The target is an aryl-sulfate sulfotransferase from Alphaproteobacteria, possibly a single domain of it: MIRKHSISLHGHRTSFSLEDAFWQEIRTIADHRQMPIASLIAEIDSNRRPDCNLSSALRLYVLDWLKGTLAS

The starting binder is an antibody Fv: VH: QVQLQQPGAELVKPGTSMKLSCKASGYTFKYSEMHWVKQRPGQGLEWIGMIYAFDDNTKYNENFKSKATLTVDKSSSTAYMQFSSLTSEDSAVYYCVRYTFIKIGGGFDPFYWGQGTTLTVSS VL: DIVLTQSPASLAVSLGQRATISCRASESVTKGSVTFMHWYQQKPGQPPKLLIFRASNLQSGIPVRFSGSGSRTDFTLTINPVEADDVATYYCHQDNKTPWTFGSGTKLEIK

Predicted structure:
Amino acid sequence: MIRKHSISLHGHRTSFSLEDAFWQEIRTIADHRQMPIASLIAEIDSNRRPDCNLSSALRLYVLDWLKGTLAS
Amino acid sequence: QVQLQQPGAELVKPGTSMKLSCKASGYTFKYSEMHWVKQRPGQGLEWIGMIYAFDDNTKYNENFKSKATLTVDKSSSTAYMQFSSLTSEDSAVYYCVRYTFIKIGGGFDPFYWGQGTTLTVSS
Amino acid sequence: DIVLTQSPASLAVSLGQRATISCRASESVTKGSVTFMHWYQQKPGQPPKLLIFRASNLQSGIPVRFSGSGSRTDFTLTINPVEADDVATYYCHQDNKTPWTFGSGTKLEIK
């Protein structure tokens, strides 16, 4: 299920849409890093490539995070 | 390429304060956490704490909260650990460790360790 | 704090044989689908060198004779075959919770 989320980033309101499974992983990563989820999303937004919207950047971040669970 | 430059050795007297440095290069400093780890001679590894340059957030091991203060200088990409009131128990090797979650492929290392600073507290 | 118990404390293995090092965590180091257990090699005068991250993933540049396995609380580092260059101390490391904690180390020697 895709859900819309809205947060304040860098003083501006920003929205994005994520499937529940990706949203759950973002929350898990923020919990692991012991940081507010808005701070994690701000980090991802600030580091994304110009041709990559925030929703895609969040999905790619989750993918990178999970790559370490795959056997080589 | 990633580099974490630490002084090789420091010799100080008990009761003084001191600041150890870890100068980073080869990555975007503000998007990685900097962690610090203590290793006493012939002994195991002990986590001191971390600082995140993005928002200056810090976390400390309870055992080090009154001993160490972590700071960063973003303009020089340098992390610092400041000691209060050194004792002989503080003699150890101190590592800075860059921890990152981005681009875990190819030549990236999720835990990149500095070479360590050997701190000797001696009267 | 998550306590990591490594065994054995020291291990002597003949060249060409298998070495097995165990690490047990006092509580699960798995969150969701990610296991936050790692293995390092340390030689005198050097920082720890990452061998295996997230239980079983081989770090780039590390020979395939190193492997990791396990889940939740019980983990194993395997070196097969053991070579002379493997003389070192090995540590497990969890970053599931702060403080990060490390095993007490296993010293590997060639007999």
């Amino acid at each position: 299920m895709i859900r819309k989320h809205s947060i304040s980033l860098h003083g501006h309101r920003t929205s994005f849409s994520l499937e529940d499974a990706f949203w759950q992983e973002i929350r898990t990563i923020a919990d692991h890093r012991q940081m507010p989820i808005a701070s994690l999303i701000a980090e991802i937004d600030s580091n994304r490539r110009p041709d990559c919207n925030l929703s895609s950047a969040l999905r790619l971040y989750v993918l990178d995070w999970l790559k370490g669970t795959l056997a080589s | 390429q990633v580099q974490l430059q630490q002084p090789g050795a420091e010799l100080v007297k008990p009761g003084t304060s001191m600041k150890l440095s870890c100068k980073a290069s080869g990555y975007t400093f503000k998007y990685s956490e900097m962690h610090w780890v203590k290793q006493r001679p012939g002994q195991g590894l002990e986590w001191i704490g971390m600082i995140y340059a993005f928002d200056d957030n810090t976390k400390y091991n309870e055992n080090f909260k009154s001993k160490a203060t972590l700071t960063v200088d973003k303009s020089s990409s340098t992390a610092y650990m400041q000691f209060s009131s050194l004792t002989s128990e503080d003699s150890a090797v101190y590592y800075c460790v860059r921890y990152t979650f981005i681009k875990i492929g190819g030549g990236f290392d999720p835990f990149y360790w500095g070479q360590g600073t050997t701190l000797t507290v001696s009267s | 704090d998550i306590v990591l118990t490594q065994s054995p404390a020291s291990l002597a293995v003949s060249l060409g044989q298998r070495a097995t090092i165990s690490c047990r965590a006092s509580e699960s180091v798995t969150k969701g689908s990610v296991t936050f257990m790692h293995w390092y090699q340390q030689k005198p005068g050097q920082p720890p060198k990452l061998l295996i991250f997230r239980a079983s993933n081989l770090q780039s540049g590390i020979p395939v004779r190193f492997s990791g396995s396990g889940s939740r609380t019980d983990f194993t580092l395997t070196i097969n075959p053991v070579e002379a260059d493997d003389v070192a101390t090995y540590y497990c490391h969890q970053d599931n919770k702060t403080p990060w904690t490390f095993g007490s180390g296993t010293k590997l020697e060639i007999k």

The site comprises helical residues at His32–Arg33, from Ser39 to Asn47 and from Tyr61 to Lys67, with loop residues nearby, notably Gln34 and Gly68–Ala71. Antibody residues are marked VH or VL and numbered sequentially along each chain; unmarked residues belong to the target. All structures and outcomes here are computed, and none has been tested experimentally. Each design is compared with the parent sequence, the best found up to that point.

## Design 1: VL 53

VL phenylalanine 53, a framework residue lying against Gly68, is mutated to aspartate. Predicted affinity falls, and no reliable pose emerges. A carboxylate is probably a poor cover for the exposed backbone of a glycine.

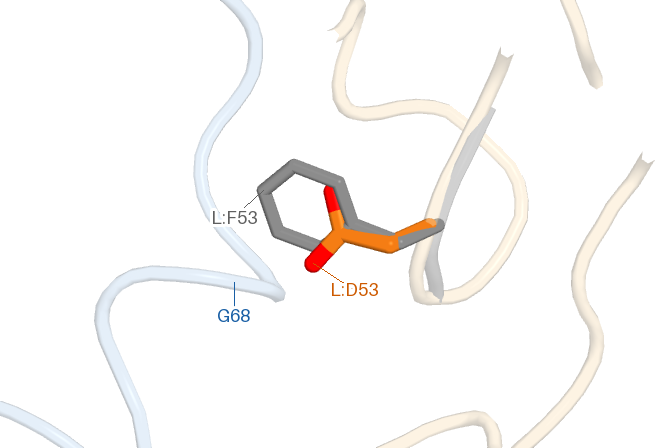
VL phenylalanine 53 to aspartate, overlaid on the parent pose near Gly68, with the old side chain gray, the new one orange and the target blue. Here and below, any dashes link polar atoms that lie close in one sampled model; the discussion ignores those that don't recur across predictions.

## Design 2: VH 31

In CDR-H1, VH tyrosine 31 to phenylalanine alters a residue that contacts Ser46 and Asn47 and hydrogen-bonds to the Ser46 backbone. Predicted affinity is essentially unchanged, and the parent stays. The ring keeps both neighbors and adds Glu43, suggesting that the lost hydrogen bond is dispensable.

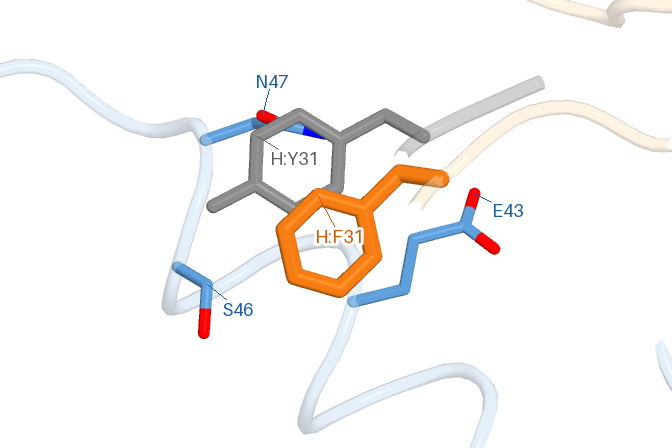
VH tyrosine 31 to phenylalanine, with Glu43, Ser46 and Asn47.

## Design 3: VH 31, 55, 101 and VL 36

This design combines VH tyrosine 31 to methionine, VH aspartate 55 to tryptophan, VH phenylalanine 101 to leucine and VL phenylalanine 36 to methionine. VH Asp55 has no stable contact, whereas VH Tyr31 meets Ser46 and Asn47, VH Phe101 meets Arg33, Tyr61 and Trp65, and VL Phe36 meets His32 and Trp65. The design is inferior by the score and cannot be placed with confidence. Losing three contacting rings may be responsible, but no single mutation can be blamed.

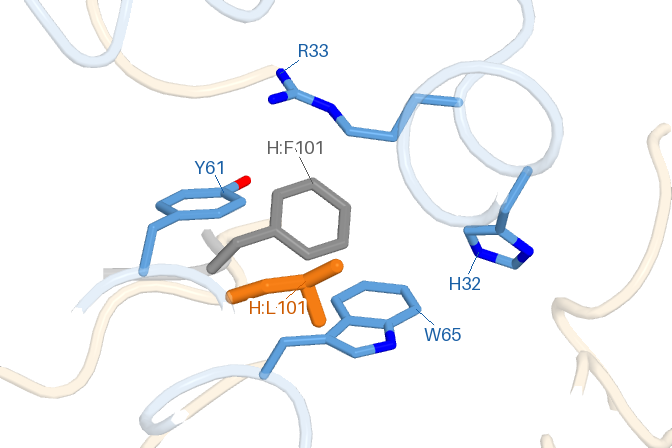
VH phenylalanine 101 to leucine, overlaid on the parent pose by His32, Arg33, Tyr61 and Trp65.

## Design 4: VH 31, 33, 52 and VL 54

The mutations are VH tyrosine 31 to glycine, VH glutamate 33 to threonine, VH tyrosine 52 to phenylalanine and VL arginine 54 to lysine. The original residues bond, respectively, to the Ser46 backbone, Arg33 (a salt bridge), Glu43 and the Trp65 backbone. The prediction comes out about level, and the parent is retained. With the pose uncertain, this is weak evidence that those bonds can be spared.

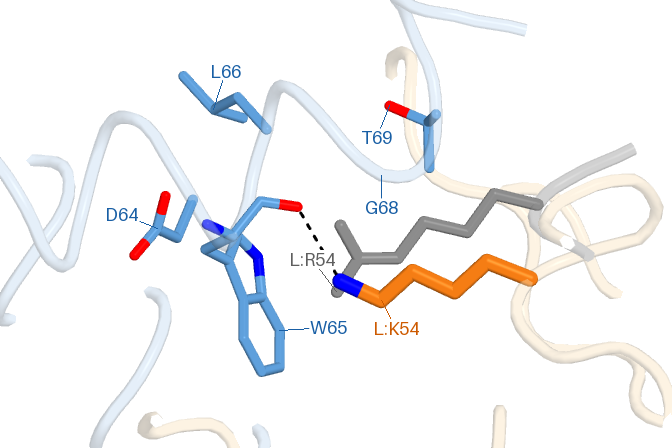
VL arginine 54 to lysine, with the target from Asp64 to Thr69.

## Design 5: VL 54

VL arginine 54, which bonds to the Trp65 backbone and rests on Gly68 from CDR-L2, is mutated to methionine. This is expected to reduce affinity, and the binding mode is unresolved. Carbonyls at a helix end favor positively charged donors, a role that lysine could plausibly fill but methionine cannot.

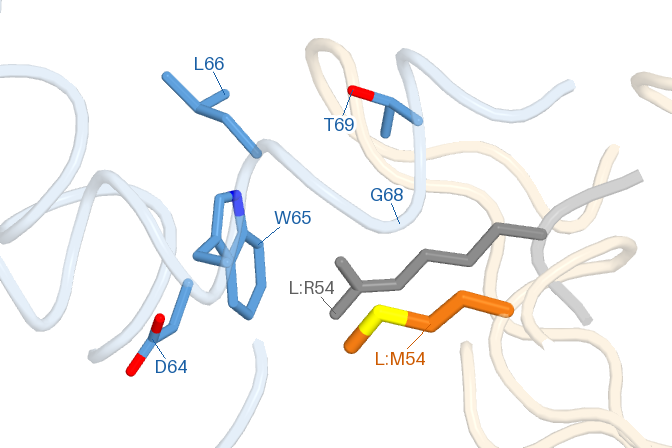
VL arginine 54 to methionine, near Trp65 and Gly68.

## Design 6: VH 55

VH aspartate 55 to proline changes a CDR-H2 residue without a persistent target contact. The design comes out behind in the prediction, with no dependable pose. Contacts do not explain this, although proline may distort the loop.

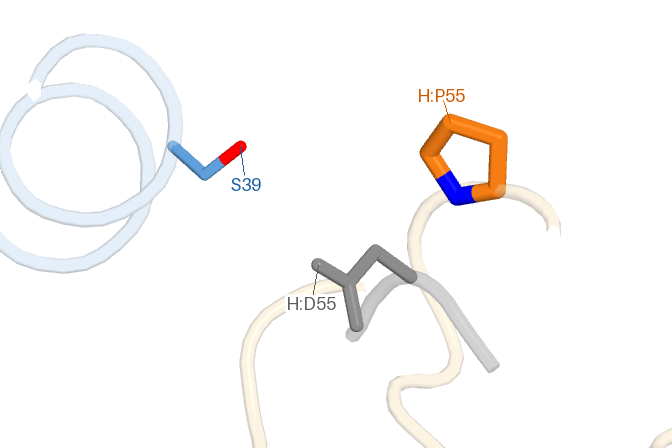
VH aspartate 55 to proline, near Ser39.

## Design 7: VH 101 and VL 54

VH phenylalanine 101 to methionine is paired with VL arginine 54 to leucine. The phenylalanine lies against Arg33, Tyr61 and Trp65, and the arginine bonds to the Trp65 backbone. Predicted affinity falls, and the pose is again uncertain. Losing the donor at VL 54 could suffice, as in design 5, so the methionine's effect is unknown.

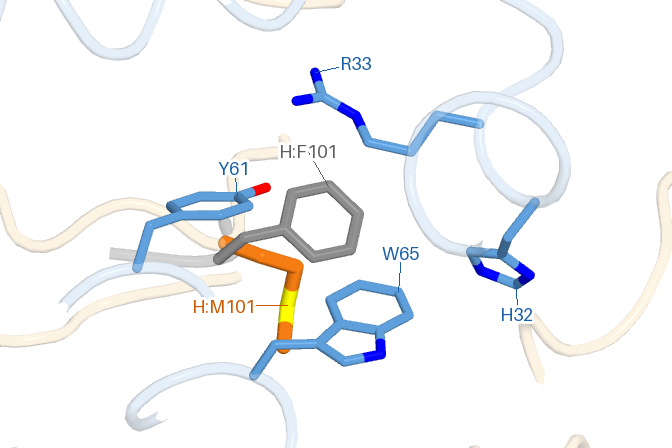
VH phenylalanine 101 to methionine, with His32, Arg33, Tyr61 and Trp65.

## Design 8: VL 36

VL phenylalanine 36, which contacts His32 and Trp65 from CDR-L1, is mutated to tryptophan. By the score the result is inferior, and it has no convincing pose. The larger ring may not fit against these two side chains.

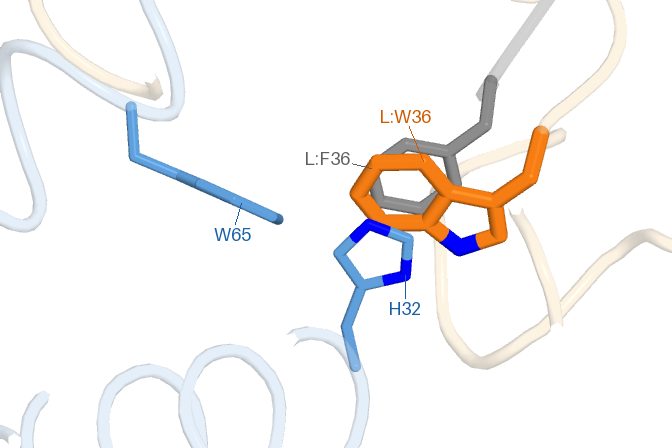
VL phenylalanine 36 to tryptophan, with His32 and Trp65.

## Design 9: VH 28, 55, 101 and 102

Four VH mutations enter together: threonine 28 to asparagine, aspartate 55 to glutamate, phenylalanine 101 to isoleucine and isoleucine 102 to proline. The first two positions lack stable contacts; in CDR-H3, VH Phe101 touches Arg33, Tyr61 and Trp65, and VH Ile102 touches Tyr61. Predicted affinity rises greatly, and this becomes the parent sequence.

The pose shifts. VH Asn28 grazes Asn47, VH Glu55 hydrogen-bonds to Ser39, VH Ile101 rests on Tyr61 and Trp65, and VH Pro102 covers Gly68. VH Lys103 now meets Asp64, while VH Ile104 packs against Leu63 and bonds to Asp64 through its backbone. Some contacts disappear, including the bond from VH Tyr99 to His32. A better-seated CDR-H3 is a likely explanation, though no mutation can be credited individually.

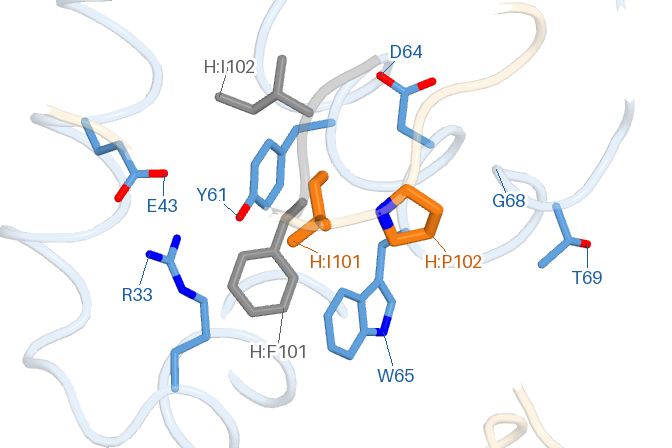
VH phenylalanine 101 to isoleucine and isoleucine 102 to proline, with Tyr61, Asp64, Trp65 and Gly68.

## Design 10: VL 36

In the new parent, VL phenylalanine 36 still contacts His32 and Trp65, and it is mutated to arginine. Predicted affinity falls sharply, leaving no credible pose. A flexible, charged side chain probably cannot reproduce the packing of a compact ring.

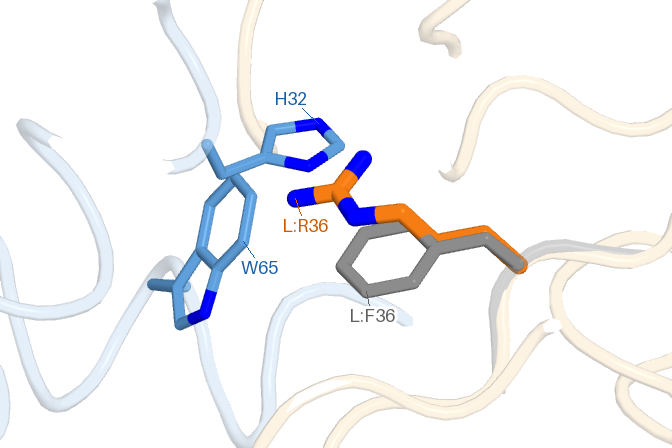
VL phenylalanine 36 to arginine, overlaid on the parent pose by His32 and Trp65.

## Design 11: VH 104 and VL 98

VH isoleucine 104 to valine accompanies VL threonine 98 to isoleucine. The former packs against Leu63, Asp64 and Lys67; the latter hydrogen-bonds to Gln34 from CDR-L3. The pair is expected to reduce affinity. VH Val104 keeps the backbone bond to Asp64 but loses its packing there, VL Ile98 touches Gln34 without bonding, and VH Lys59 no longer packs on Gln34. Either the shorter side chain or the missing hydroxyl could account for this.

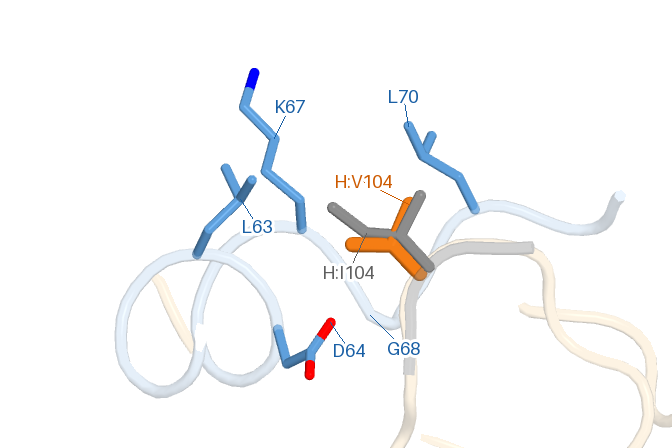
VH isoleucine 104 to valine, with Leu63, Asp64 and Lys67.

## Design 12: VH 52, 101, 104 and VL 96

This design carries VH tyrosine 52 to arginine, VH isoleucines 101 and 104 to leucine, and VL asparagine 96 to serine. The tyrosine bonds to Glu43 and touches Met35, the isoleucines line the Tyr61–Lys67 helix, and the asparagine grazes His32. It comes out far behind in the prediction.

The leucines and serine preserve their positions' contacts, although VH Pro102 and VH Lys103 lose their packing. VH Arg52 trades Glu43 for the Arg33 backbone, bringing two positive charges close together. Repulsion is a plausible cause, but it is not tested in isolation.

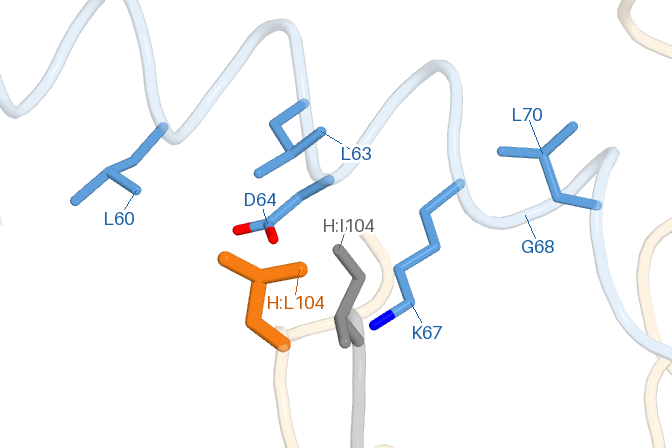
VH isoleucine 104 to leucine, with Leu63, Asp64 and Lys67.

## Design 13: VL 36

VL phenylalanine 36 to serine places a small polar group at the contact with His32 and Trp65. The design is far inferior by the score. Serine scarcely reaches His32 and loses Trp65, despite new VH contacts with Gln34, Glu43 and Asn47. Alongside the tryptophan and arginine results, this suggests that both size and nonpolar character matter here.

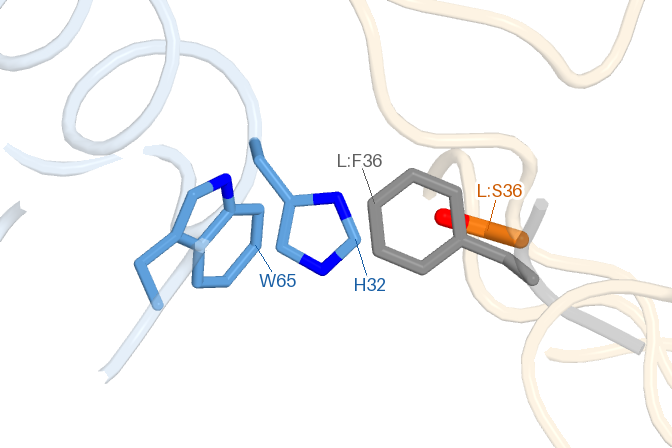
VL phenylalanine 36 to serine, with His32 and Trp65.

## Design 14: VH 105

VH glycine 105, which brushes Leu70, Ala71 and Ser72, is mutated to serine. A large drop in affinity is predicted. Serine makes no lasting contact; VH Lys103 loses its packing on Asp64 and VL Phe53 on Thr69, although VL Arg54 gains some on Trp65. Glycine may permit a loop conformation that serine disfavors.

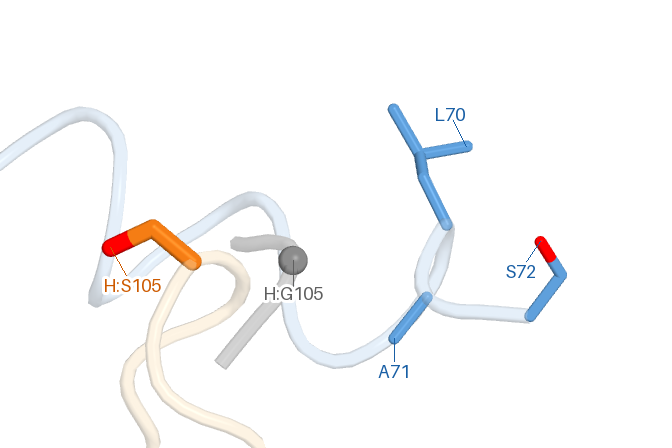
VH glycine 105 to serine, with Leu70, Ala71 and Ser72.

## Design 15: VL 57

VL asparagine 57 to arginine changes a CDR-L2 residue that touches and hydrogen-bonds to Thr69. The design is superior by the score and becomes the parent sequence. Arginine instead bonds to the backbones of Leu66 and Gly68. Its length and multiple donors probably suit the free carbonyls where the helix ends.

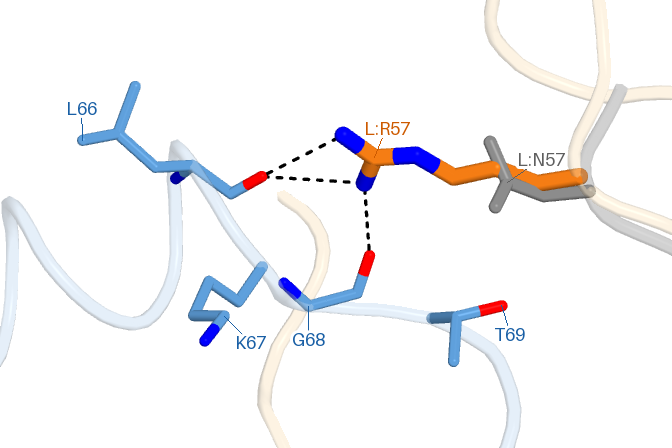
VL asparagine 57 to arginine, with Leu66 to Thr69.

## Design 16: VL 59

VL glutamine 59, lying against Leu70, is mutated to alanine. Predicted affinity holds about steady, so the parent is kept. Alanine hardly reaches Leu70, but VL Phe53 now contacts it and may compensate.

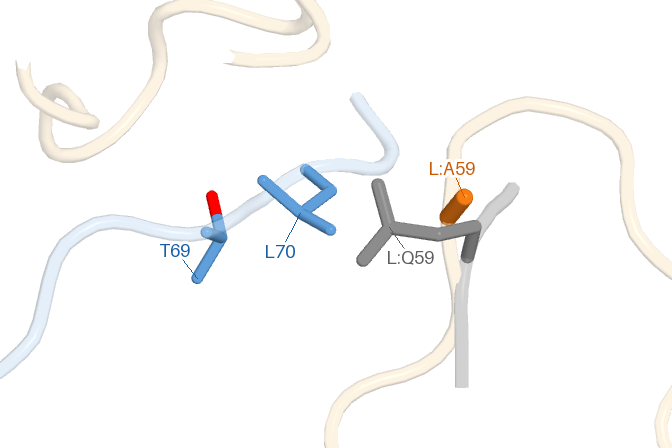
VL glutamine 59 to alanine, with Thr69 and Leu70.

## Design 17: VH 102 and VL 34

VH proline 102 to leucine is combined with VL valine 34 to threonine. The proline covers Gly68, while the valine only skims Trp65 and Leu66. The combination is expected to reduce affinity greatly and gives no trustworthy pose. Proline may be needed to shape CDR-H3, though the threonine could also contribute.

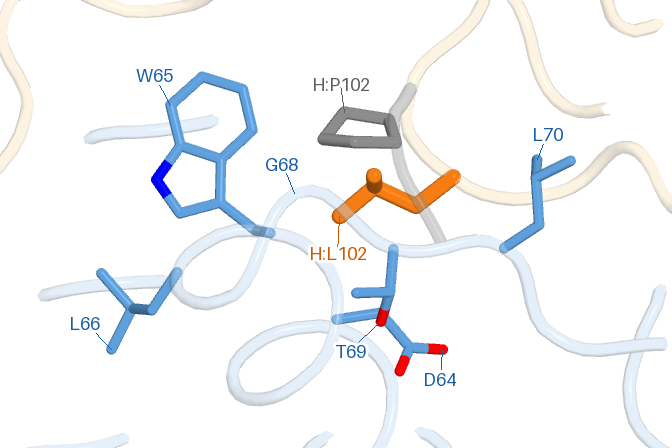
VH proline 102 to leucine, with Asp64 to Leu70.

## Design 18: VH 31 and 54

VH tyrosine 31 to phenylalanine returns, now with VH phenylalanine 54 to tyrosine. In the parent, the first contacts Glu43 and Asn47, and the second Ala42 and Glu43. The design comes out ahead in the prediction and is adopted.

VH Phe31 lies across Ala42, Glu43 and Ser46. VH Tyr54 packs against His10, Ser39 and Ala42 and hydrogen-bonds to His10, while VH Asn28 gains a bond to Ser46. The added hydroxyl is an attractive explanation, since VH Phe31 alone was neutral, but that comparison used a different parent and pose.

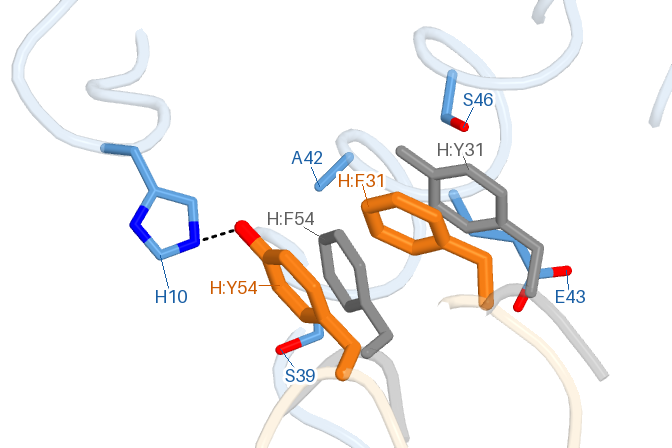
VH tyrosine 31 to phenylalanine and phenylalanine 54 to tyrosine, with the parent overlaid on the new pose by His10, Ser39, Ala42, Glu43 and Ser46.

## What the target favors

Design 18 is the best overall, with a confidently modelled interface and predicted affinity far above the start. It carries the mutations of designs 9, 15 and 18: VH: QVQLQQPGAELVKPGTSMKLSCKASGYNFKFSEMHWVKQRPGQGLEWIGMIYAYEDNTKYNENFKSKATLTVDKSSSTAYMQFSSLTSEDSAVYYCVRYTIPKIGGGFDPFYWGQGTTLTVSS VL: DIVLTQSPASLAVSLGQRATISCRASESVTKGSVTFMHWYQQKPGQPPKLLIFRASRLQSGIPVRFSGSGSRTDFTLTINPVEADDVATYYCHQDNKTPWTFGSGTKLEIK

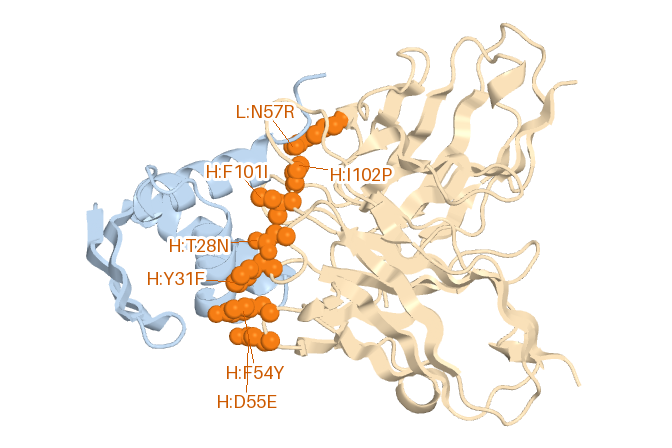
The final complex, with the target pale blue, the binder pale orange and the mutated side chains as orange spheres.

The predictions favor phenylalanine at VL 36, against His32 and Trp65, and a CDR-H3 fitted along the Tyr61–Lys67 helix. That loop works best here with nonpolar VH Ile101, Pro102 and Ile104, a salt bridge from VH Lys103 to Asp64, and glycine at VH 105. The backbone at the helix end favors positively charged donors, supplied by VL Arg54 and Arg57.

On the Ser39–Asn47 helix, the preferred model places rings at VH 31, 52 and 54 and polar partners at VH 28 and 55, with VH Tyr54 reaching His10. It also retains VH Glu33 against Arg33 and VL Thr98 against Gln34, although their individual contributions are untested.

The predictions disfavor larger, smaller or charged replacements at VL 36, aspartate at VL 53, nonpolar residues at VL 54, proline at VH 55 and serine at VH 105. Less certainly, they argue against replacing VH Pro102 or placing a positive charge beside Arg33.